User: The target is a STAS domain-containing protein from Nitrosomonadales: MTQIISEGQRWQVQGDMTMPQVNKLLAQSQALPMADRLEVDLSAVSDVDTATISVLFEWLRRAQDQKCELKFIHFPKNLTSLTTLYGVLDLIPHVAA

The starting binder is a nanobody: QVQLVESGGGPVEAGGSLRLSCAASGRISSINAMAWFRQAPGKEREFLSVLIRNIIIDSIADSVKGRFTMSRDPAKITVYLQMNGLKPEDTAVYYCAAGRVTSFAGLLLAEGYADWGQGTQVTVSS

Predicted complex (target, then binder):
């Protein structure tokens, strides 16, 4: 089951981040505050597609609007490959898995 | 340097639609992003949408949310902005911009873009 577990200044995303899950992920994240910093832990993410990139960018846009320093941590290899294919990996603040 | 030519602006009644076009020419390999901005009188340029490589990022501002859709012609260096449900507050000069942007923050800001079109006026009457 795809969900976000929030604790302090960290979100852990669990499950698939593909097109069928996008609305659920965005809705869950809207209920969660962004403070002055946020680490988004992707270690429990299983499947990704191009919709995943849209979700990452939505969270980065929100973070910029709210003056939050957002970083993705444990960036998985399948997402690294996908964002490299689309030429946007270097735009995404991340630490590899 | 890239040259940008916007077209498709003009007067339109409230509730109407317009499709803006921006054709790019010149050193296309020098840019990685093409974006739409608008500027209403007395206001700063407002980010609307950007094509970064093959990904489109839209503004989430309530003023435009769900009404504006960016697209591209896969055969040409041309981007479009489809504007539906237009309101008088959408009255502005609409700009096409291009640049080589290296950070996410730079995509959303006018100073991230080196090349700008002349702009096309959109005027929405009630």
């Amino acid at each position: 089951m795809t969900q976000i577990i929030s604790e302090g200044q960290r979100w852990q995303v669990q499950g698939d981040m593909t097109m069928p899950q996008v609305n659920k992920l965005l809705a869950q994240s809207q209920a969660l505050p962004m403070a002055d910093r946020l680490e988004v832990d992707l270690s429990a993410v299983s499947d990704v597609d191009t919709a995943t990139i849209s979700v990452l960018f939505e969270w980065l846009r929100r973070a910029q609007d709210q003056k939050c320093e957002l970083k993705f941590i444990h960036f998985p290899k399948n997402l690294t490959s996908l964002t490299t294919l689309y030429g946007v990996l270097d735009l995404i603040p991340h630490v590899a898995a | 340097q890239v040259q940008l030519v916007e077209s498709g602006g003009g007067p339109v009644e409230a509730g109407g639609s317009l499709r803006l076009s921006c054709a790019a020419s010149g050193r296309i390999s020098s840019i990685n992003a093409m974006a739409w901005f608008r500027q209403a009188p007395g206001k700063e340029r407002e980010f609307l949408s950007v094509l970064i490589r093959n990904i489109i990022i839209d503004s989430i501002a309530d003023s435009v949310k769900g009404r504006f859709t960016m697209s591209r012609d896969p055969a040409k260096i041309t981007v479009y902005l489809q504007m539906n449900g237009l309101k008088p507050e959408d009255t502005a000069v609409y700009y096409c911009a291009a640049g080589r942007v290296t950070s996410f923050a730079g995509l959303l800001l006018a100073e991230g873009y080196a090349d700008w079109g002349q702009g096309t006026q959109v005027t929405v009457s009630s």

Where do they meet?

Expert: On a mostly helical patch of the target. In the binder's CDR2 loop, Ile52 rests on target Leu91, Arg53 on target Gly87, and Ile55 among target Ile53, Phe57, Tyr86 and Val88. In CDR3, Phe104 covers target Phe57, Leu60 and Arg61, and Leu108 also meets that arginine. Numbering is sequential along each chain and follows no antibody scheme. All structures and outcomes here are computed, not measured.

User: What happens with Phe104→Tyr + Leu108→Phe + Leu109→Arg in the binder?

Expert: This variant ranks better and becomes the best design so far. Tyr104 keeps the old ring's contacts and adds target Gln64. Position 108 moves from target Arg61 to Gln64, while Arg109 has no stable partner where leucine grazed Gln64. Elsewhere, binder Asn32 gains a hydrogen bond to the target's Gly87 backbone. Because the edits arrive together, none can take the credit alone.

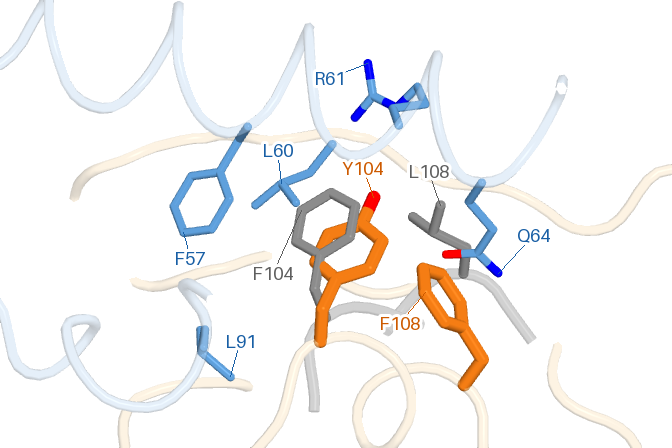
Phe104→Tyr and Leu108→Phe, with old side chains gray, new ones orange, and target Phe57, Leu60, Arg61 and Gln64 blue. In every panel, a dashed line is a polar contact in that particular model; the discussion ignores those that don't recur across predictions.

User: And Tyr104→Leu on top of that?

Expert: It is predicted to boost binding and is carried forward. Leucine still touches target Phe57 and Leu60, but trades Arg61 and Gln64 for Pro93, a more hydrophobic setting. The pose shifts, and binder Arg53 gains a hydrogen bond to the target's Gly87 backbone and a salt bridge with Asp90. The benefit may come partly from this repositioning.

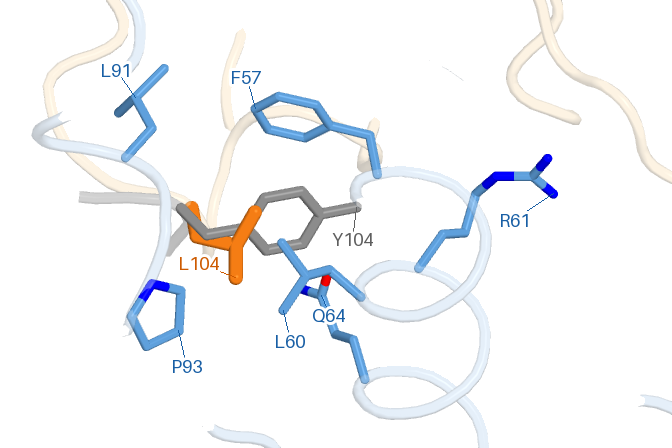
Tyr104→Leu beside target Phe57, Leu60, Arg61, Gln64 and Pro93.

User: How does Arg109→Tyr fare?

Expert: It ranks worse, so arginine stays. Arg109 only brushes target Gln64, whereas tyrosine hydrogen-bonds to target Asp65. However, the backbone of binder Ala105 loses its hydrogen bond to Gln64, so the new bond may come at the price of a more useful one.

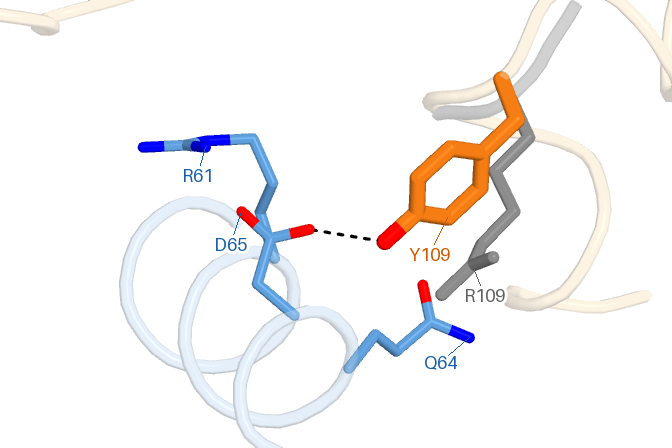
Arg109→Tyr with target Arg61, Gln64 and Asp65.

User: What about Arg53→Gly in CDR2?

Expert: The edit is predicted to diminish binding and is dropped. Arginine engages target Gly87, Asp90 and Leu91, while glycine merely grazes target Tyr86. Binder Ile55 also loses its contact with Tyr86. Removing the side chain probably sacrifices an anchor and may loosen the loop.

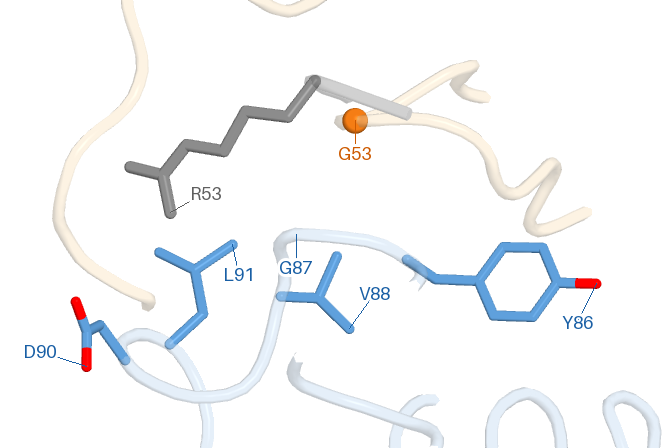
Arg53→Gly near target Tyr86, Gly87, Asp90 and Leu91.

User: What comes of Ile52→Phe + Arg53→Tyr + Phe108→Tyr?

Expert: That combination ranks far worse and is set aside. Beforehand, Ile52 lies against target Val88 and Leu91, Arg53 bonds to target Gly87 and Asp90, and Phe108 sits on target Phe57 and Arg61. The variant cannot be placed reliably, so there are no new contacts to interpret and no single edit to blame.

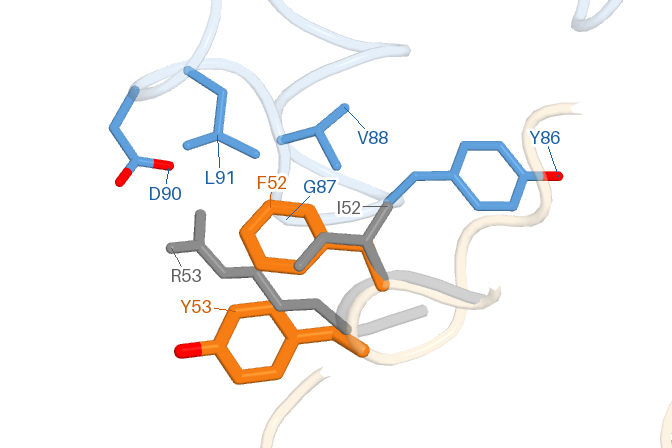
Ile52→Phe and Arg53→Tyr laid onto the earlier design's pose, with target Gly87, Val88, Asp90 and Leu91.

User: Does Ser103→Thr change anything?

Expert: The ranking is about the same, and serine is retained. Either side chain only skims target Leu91, so the extra methyl group appears to have little to act on.

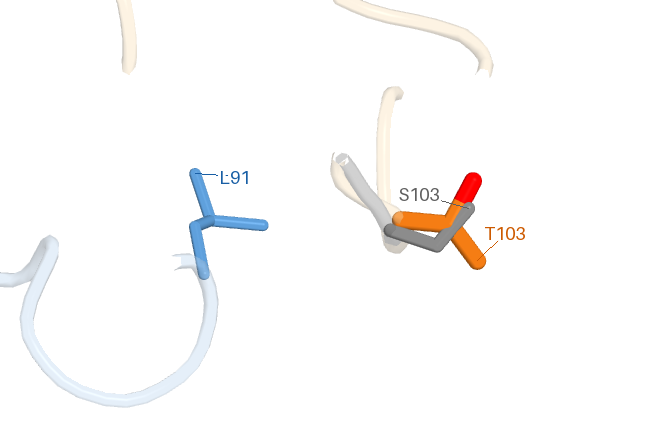
Ser103→Thr next to target Leu91.

User: And Leu104→Arg?

Expert: This one ranks worse, leaving leucine in place. Arginine still reaches target Leu60 and Pro93 but lets go of Phe57, and binder Phe47 and Ile52 lose contact with target Arg61 and Leu91, respectively. A charged group is probably a poor match for this hydrophobic patch.

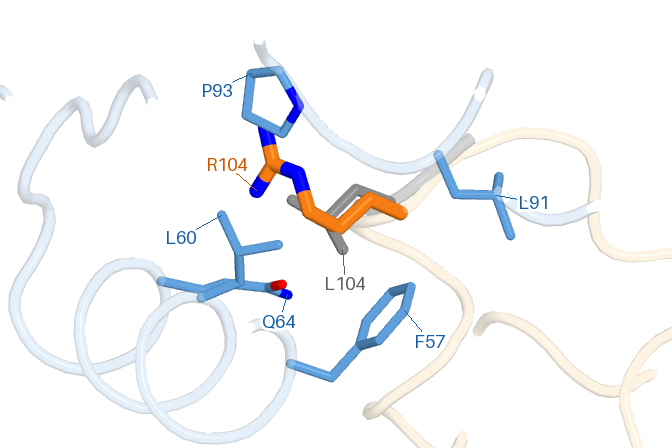
Leu104→Arg among target Phe57, Leu60 and Pro93.

User: What does Phe108→Met do?

Expert: It is predicted to diminish binding sharply and is not kept. The phenylalanine ring lies against target Phe57 and Arg61, but with methionine no dependable pose emerges. A flexible chain may be a poor substitute for a flat ring, though there are no contacts to confirm that.

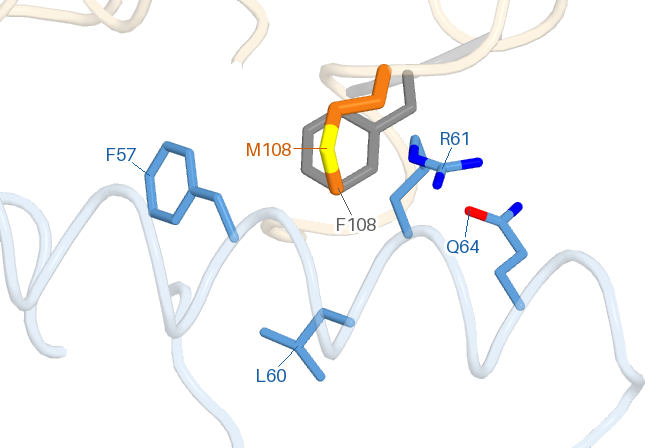
Phe108→Met with target Phe57, Leu60, Arg61 and Gln64.

User: How about Phe108→Tyr by itself?

Expert: It ranks far worse, so phenylalanine remains. Tyrosine keeps target Arg61, but replaces packing against target Phe57 with a hydrogen bond to its backbone. Binder Leu104 also loses Phe57, and binder Ala105 loses its bond to target Gln64. Accommodating the hydroxyl seems to disturb the neighbouring CDR3 contacts.

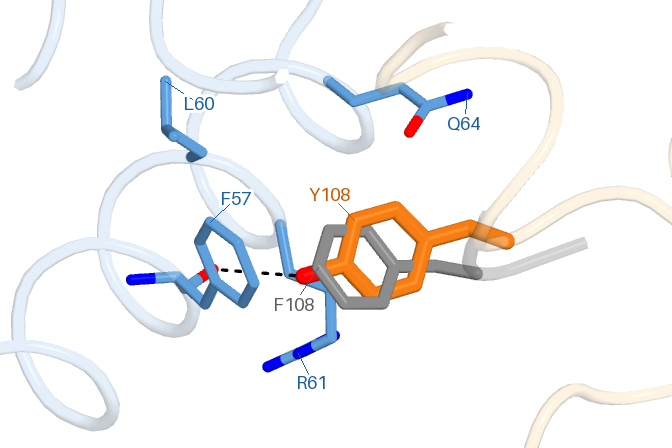
Phe108→Tyr beside target Phe57, Leu60, Arg61 and Gln64.

User: And Phe108→Leu?

Expert: Predicted binding is greatly diminished, and the edit is discarded. Leucine touches target Phe57 and Arg61 just as phenylalanine does, but the surroundings rearrange: binder Leu104 gains a backbone bond to target Leu91, while binder Phe47 loses Arg61 and binder Ala105 loses target Gln64. An aromatic face may suit a neighbouring ring and arginine in ways a branched chain cannot.

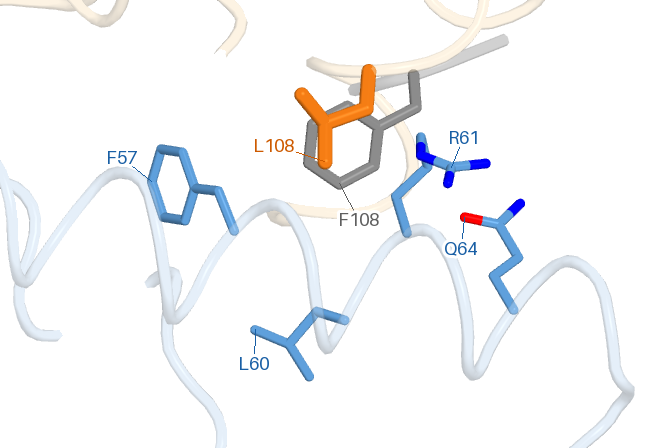
Phe108→Leu near target Phe57, Leu60, Arg61 and Gln64.

User: What is the result of Ser103→Gly + Leu104→Trp + Leu107→Glu?

Expert: The variant ranks far worse and goes no further. Ser103 hardly engages the target, but Leu104 and Leu107 both lean on target Phe57. After the edits, the binder's placement is uncertain. Added flexibility, bulk or charge could each be responsible, and their effects cannot be separated.

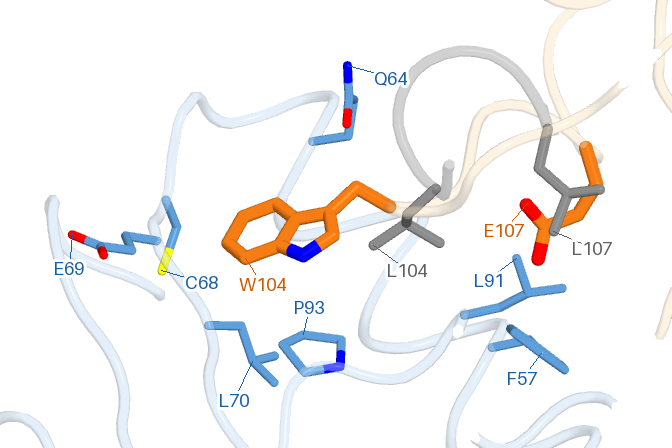
Leu104→Trp and Leu107→Glu with target Phe57, Gln64, Leu91 and Pro93.

User: Where does Phe108→Trp land?

Expert: It ranks worse than the best design so far, which keeps Phe108. Tryptophan retains target Phe57 and Arg61 and extends to Leu60 and Gln64. Meanwhile, binder Phe47 loses Arg61 and binder Ile52 loses target Val88. The larger ring may gain its local contacts by compromising the fit elsewhere.

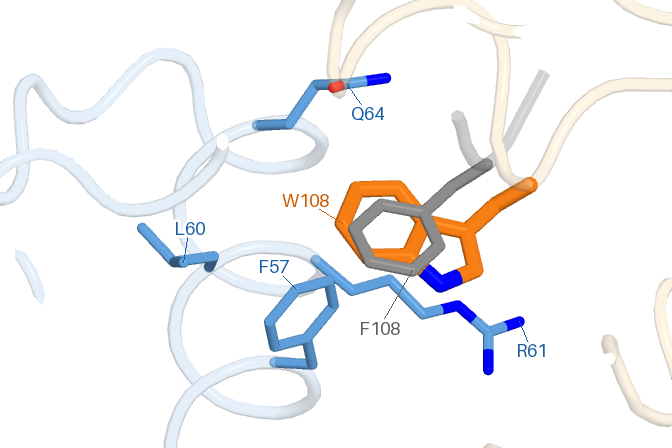
Phe108→Trp among target Phe57, Leu60, Arg61 and Gln64.

User: Back in CDR2, what about Ile55→Phe?

Expert: This edit is predicted to boost binding and joins the best design so far. Isoleucine touches target Ile53, Tyr86 and Val88. Phenylalanine keeps the first two, gives up Val88, and adds target Ser54 and Phe57. The ring plausibly fills the space between the target's aromatic residues more fully. The backbone of binder Leu104 also gains a hydrogen bond to target Gln64.

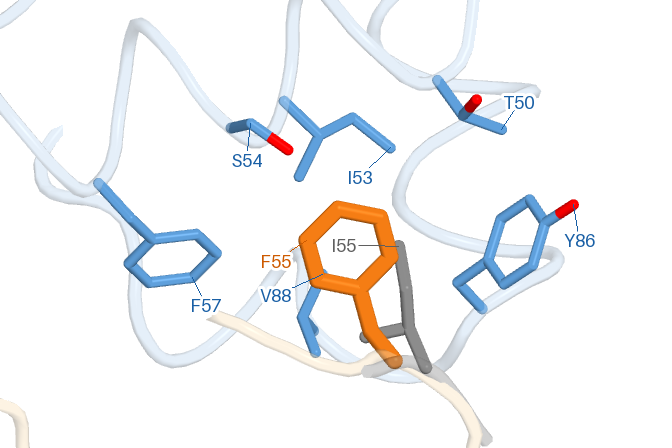
Ile55→Phe with target Ile53, Ser54, Phe57, Tyr86 and Val88.

User: And Ala105→Ser?

Expert: Predicted binding is essentially unchanged, so alanine stays. Both residues hydrogen-bond to target Gln64 through their backbone, which needs no hydroxyl. Binder Leu104 loses its own bond to Gln64, with no evident net cost.

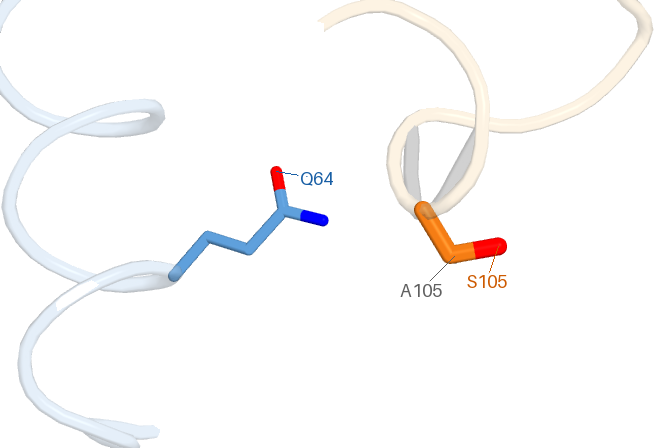
Ala105→Ser beside target Gln64.

User: How does Phe55→Ile + Phe108→Tyr + Arg109→Pro compare?

Expert: It ranks far worse, and none of the edits is kept. Ile55 holds target Ile53 and Tyr86 but loses Ser54 and Phe57. Tyr108 again swaps packing on target Phe57 for a bond to its backbone, and Pro109 lacks the contact that arginine now makes with target Gln64. The first two substitutions are each unfavorable in other comparisons, while proline's share is unknown.

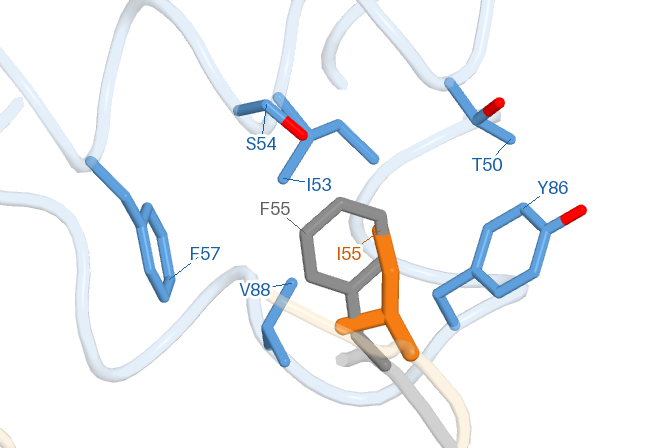
Phe55→Ile near target Ile53, Ser54, Phe57 and Tyr86.

User: What if Phe108→Tyr is made alone, with Phe55 present?

Expert: It is predicted to diminish binding here too, so Phe108 stays. Tyrosine still meets target Arg61 and bonds to the Phe57 backbone instead of packing against that residue. Binder Leu104 loses target Gln64 and Pro93. In both backgrounds, then, the hydroxyl appears to unsettle position 104.

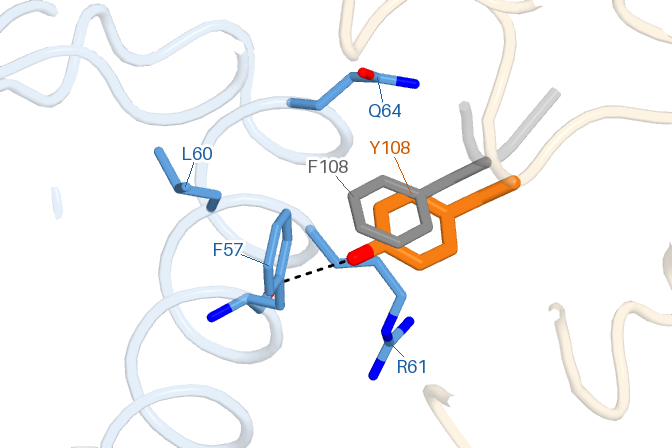
Phe108→Tyr with target Phe57, Leu60, Arg61 and Gln64.

User: What follows from Phe55→Trp?

Expert: The variant ranks far worse and is dropped. Tryptophan keeps target Ile53, Phe57 and Tyr86 and exchanges Ser54 for Thr50, while binder Leu104 loses its bond to target Gln64. These modest changes do not explain so large a fall, though the double ring may be too bulky.

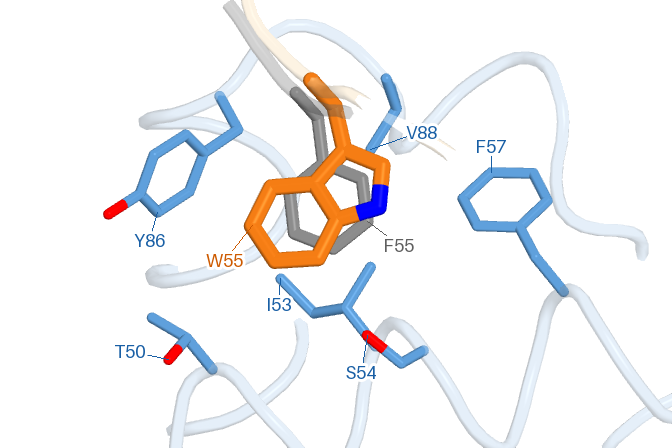
Phe55→Trp among target Thr50, Ile53, Ser54, Phe57 and Tyr86.

User: And Arg53→Ser?

Expert: Serine ranks better and is carried forward. It gives up the salt bridge with target Asp90, but preserves the hydrogen bond to the target's Gly87 backbone and settles against that residue. Binder Phe47 loses target Arg61. Since glycine lacks the Gly87 bond and ranks worse in an earlier background, that bond may matter more than the charge.

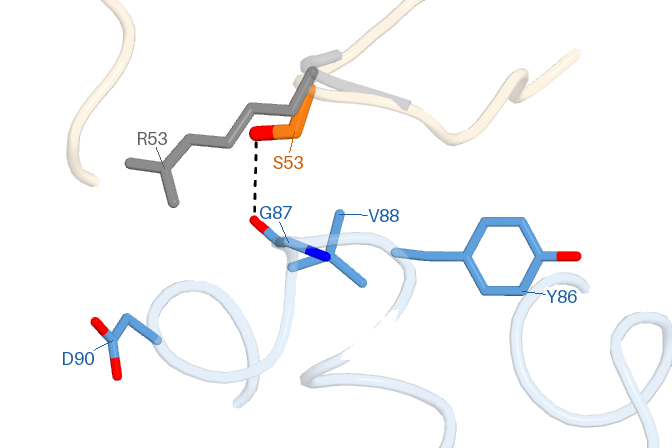
Arg53→Ser beside target Tyr86, Gly87, Val88 and Asp90.

User: What does Leu104→Tyr do in this setting?

Expert: It is predicted to diminish binding greatly, so leucine is retained. Leucine packs against target Phe57 and Leu60, with its backbone bonded to Gln64. Tyrosine keeps that packing and adds target Arg61, but trades the Gln64 bond for bonds to the Phe57 and Arg61 backbones. In CDR2, binder Ser53 switches from target Gly87 to Tyr86, and binder Ile52 loses target Val88. Fitting tyrosine into one loop seems to pull the other out of position.

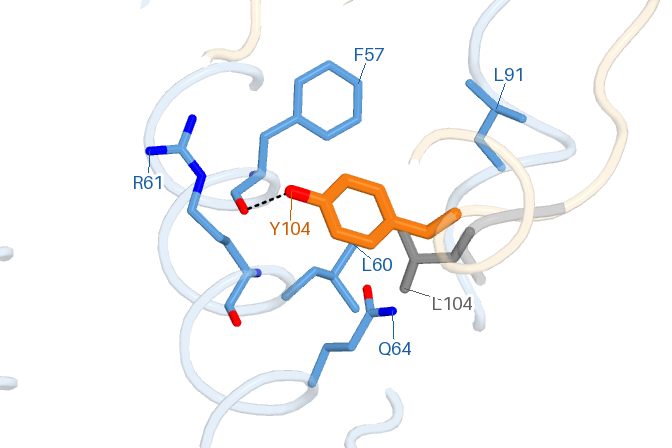
Leu104→Tyr with target Phe57, Leu60, Arg61 and Gln64.

User: Which design is best overall?

Expert: The one carrying Arg53→Ser + Ile55→Phe + Phe104→Leu + Leu108→Phe + Leu109→Arg. It ranks far better than the start, and its interface is predicted with confidence.

Its sequence is: QVQLVESGGGPVEAGGSLRLSCAASGRISSINAMAWFRQAPGKEREFLSVLISNFIIDSIADSVKGRFTMSRDPAKITVYLQMNGLKPEDTAVYYCAAGRVTSLAGLFRAEGYADWGQGTQVTVSS

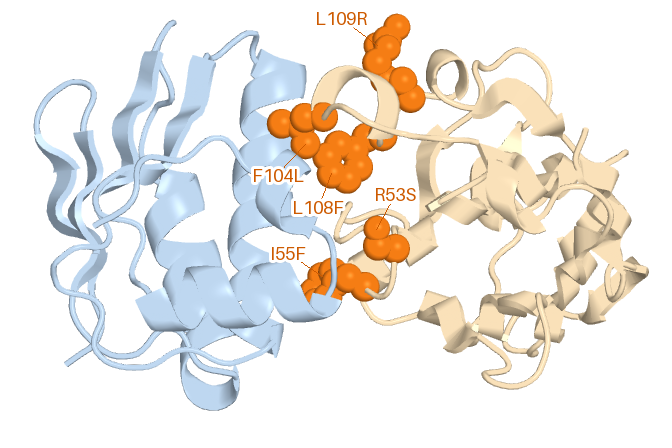
The whole final complex, with the target pale blue, the binder pale orange, and side chains that differ from the start as orange spheres.

User: So what does this target want from a binder?

Expert: The predictions favor closely fitted hydrophobic side chains around target Phe57, supplied by binder Phe55, Ile57, Leu104, Leu107 and Phe108. At binder position 55, phenylalanine is preferred to isoleucine or tryptophan. At 108, against target Phe57 and Arg61, it outranks methionine, leucine, tyrosine and tryptophan. At 104, leucine does better than tyrosine or arginine.

Around target Gly87, they favor a small hydrogen-bonding side chain at binder position 53. It is flanked by binder Ile52, resting on target Val88 and Leu91, and binder Asn54, bonded backbone to backbone with target Tyr86. The conservative edits at binder positions 103 and 105 make little difference.

The things to avoid are charge or excess bulk around target Phe57, glycine at binder position 53, and tyrosine at 104, 108 or 109, where new hydrogen bonds come with lost contacts elsewhere in the modelled interface.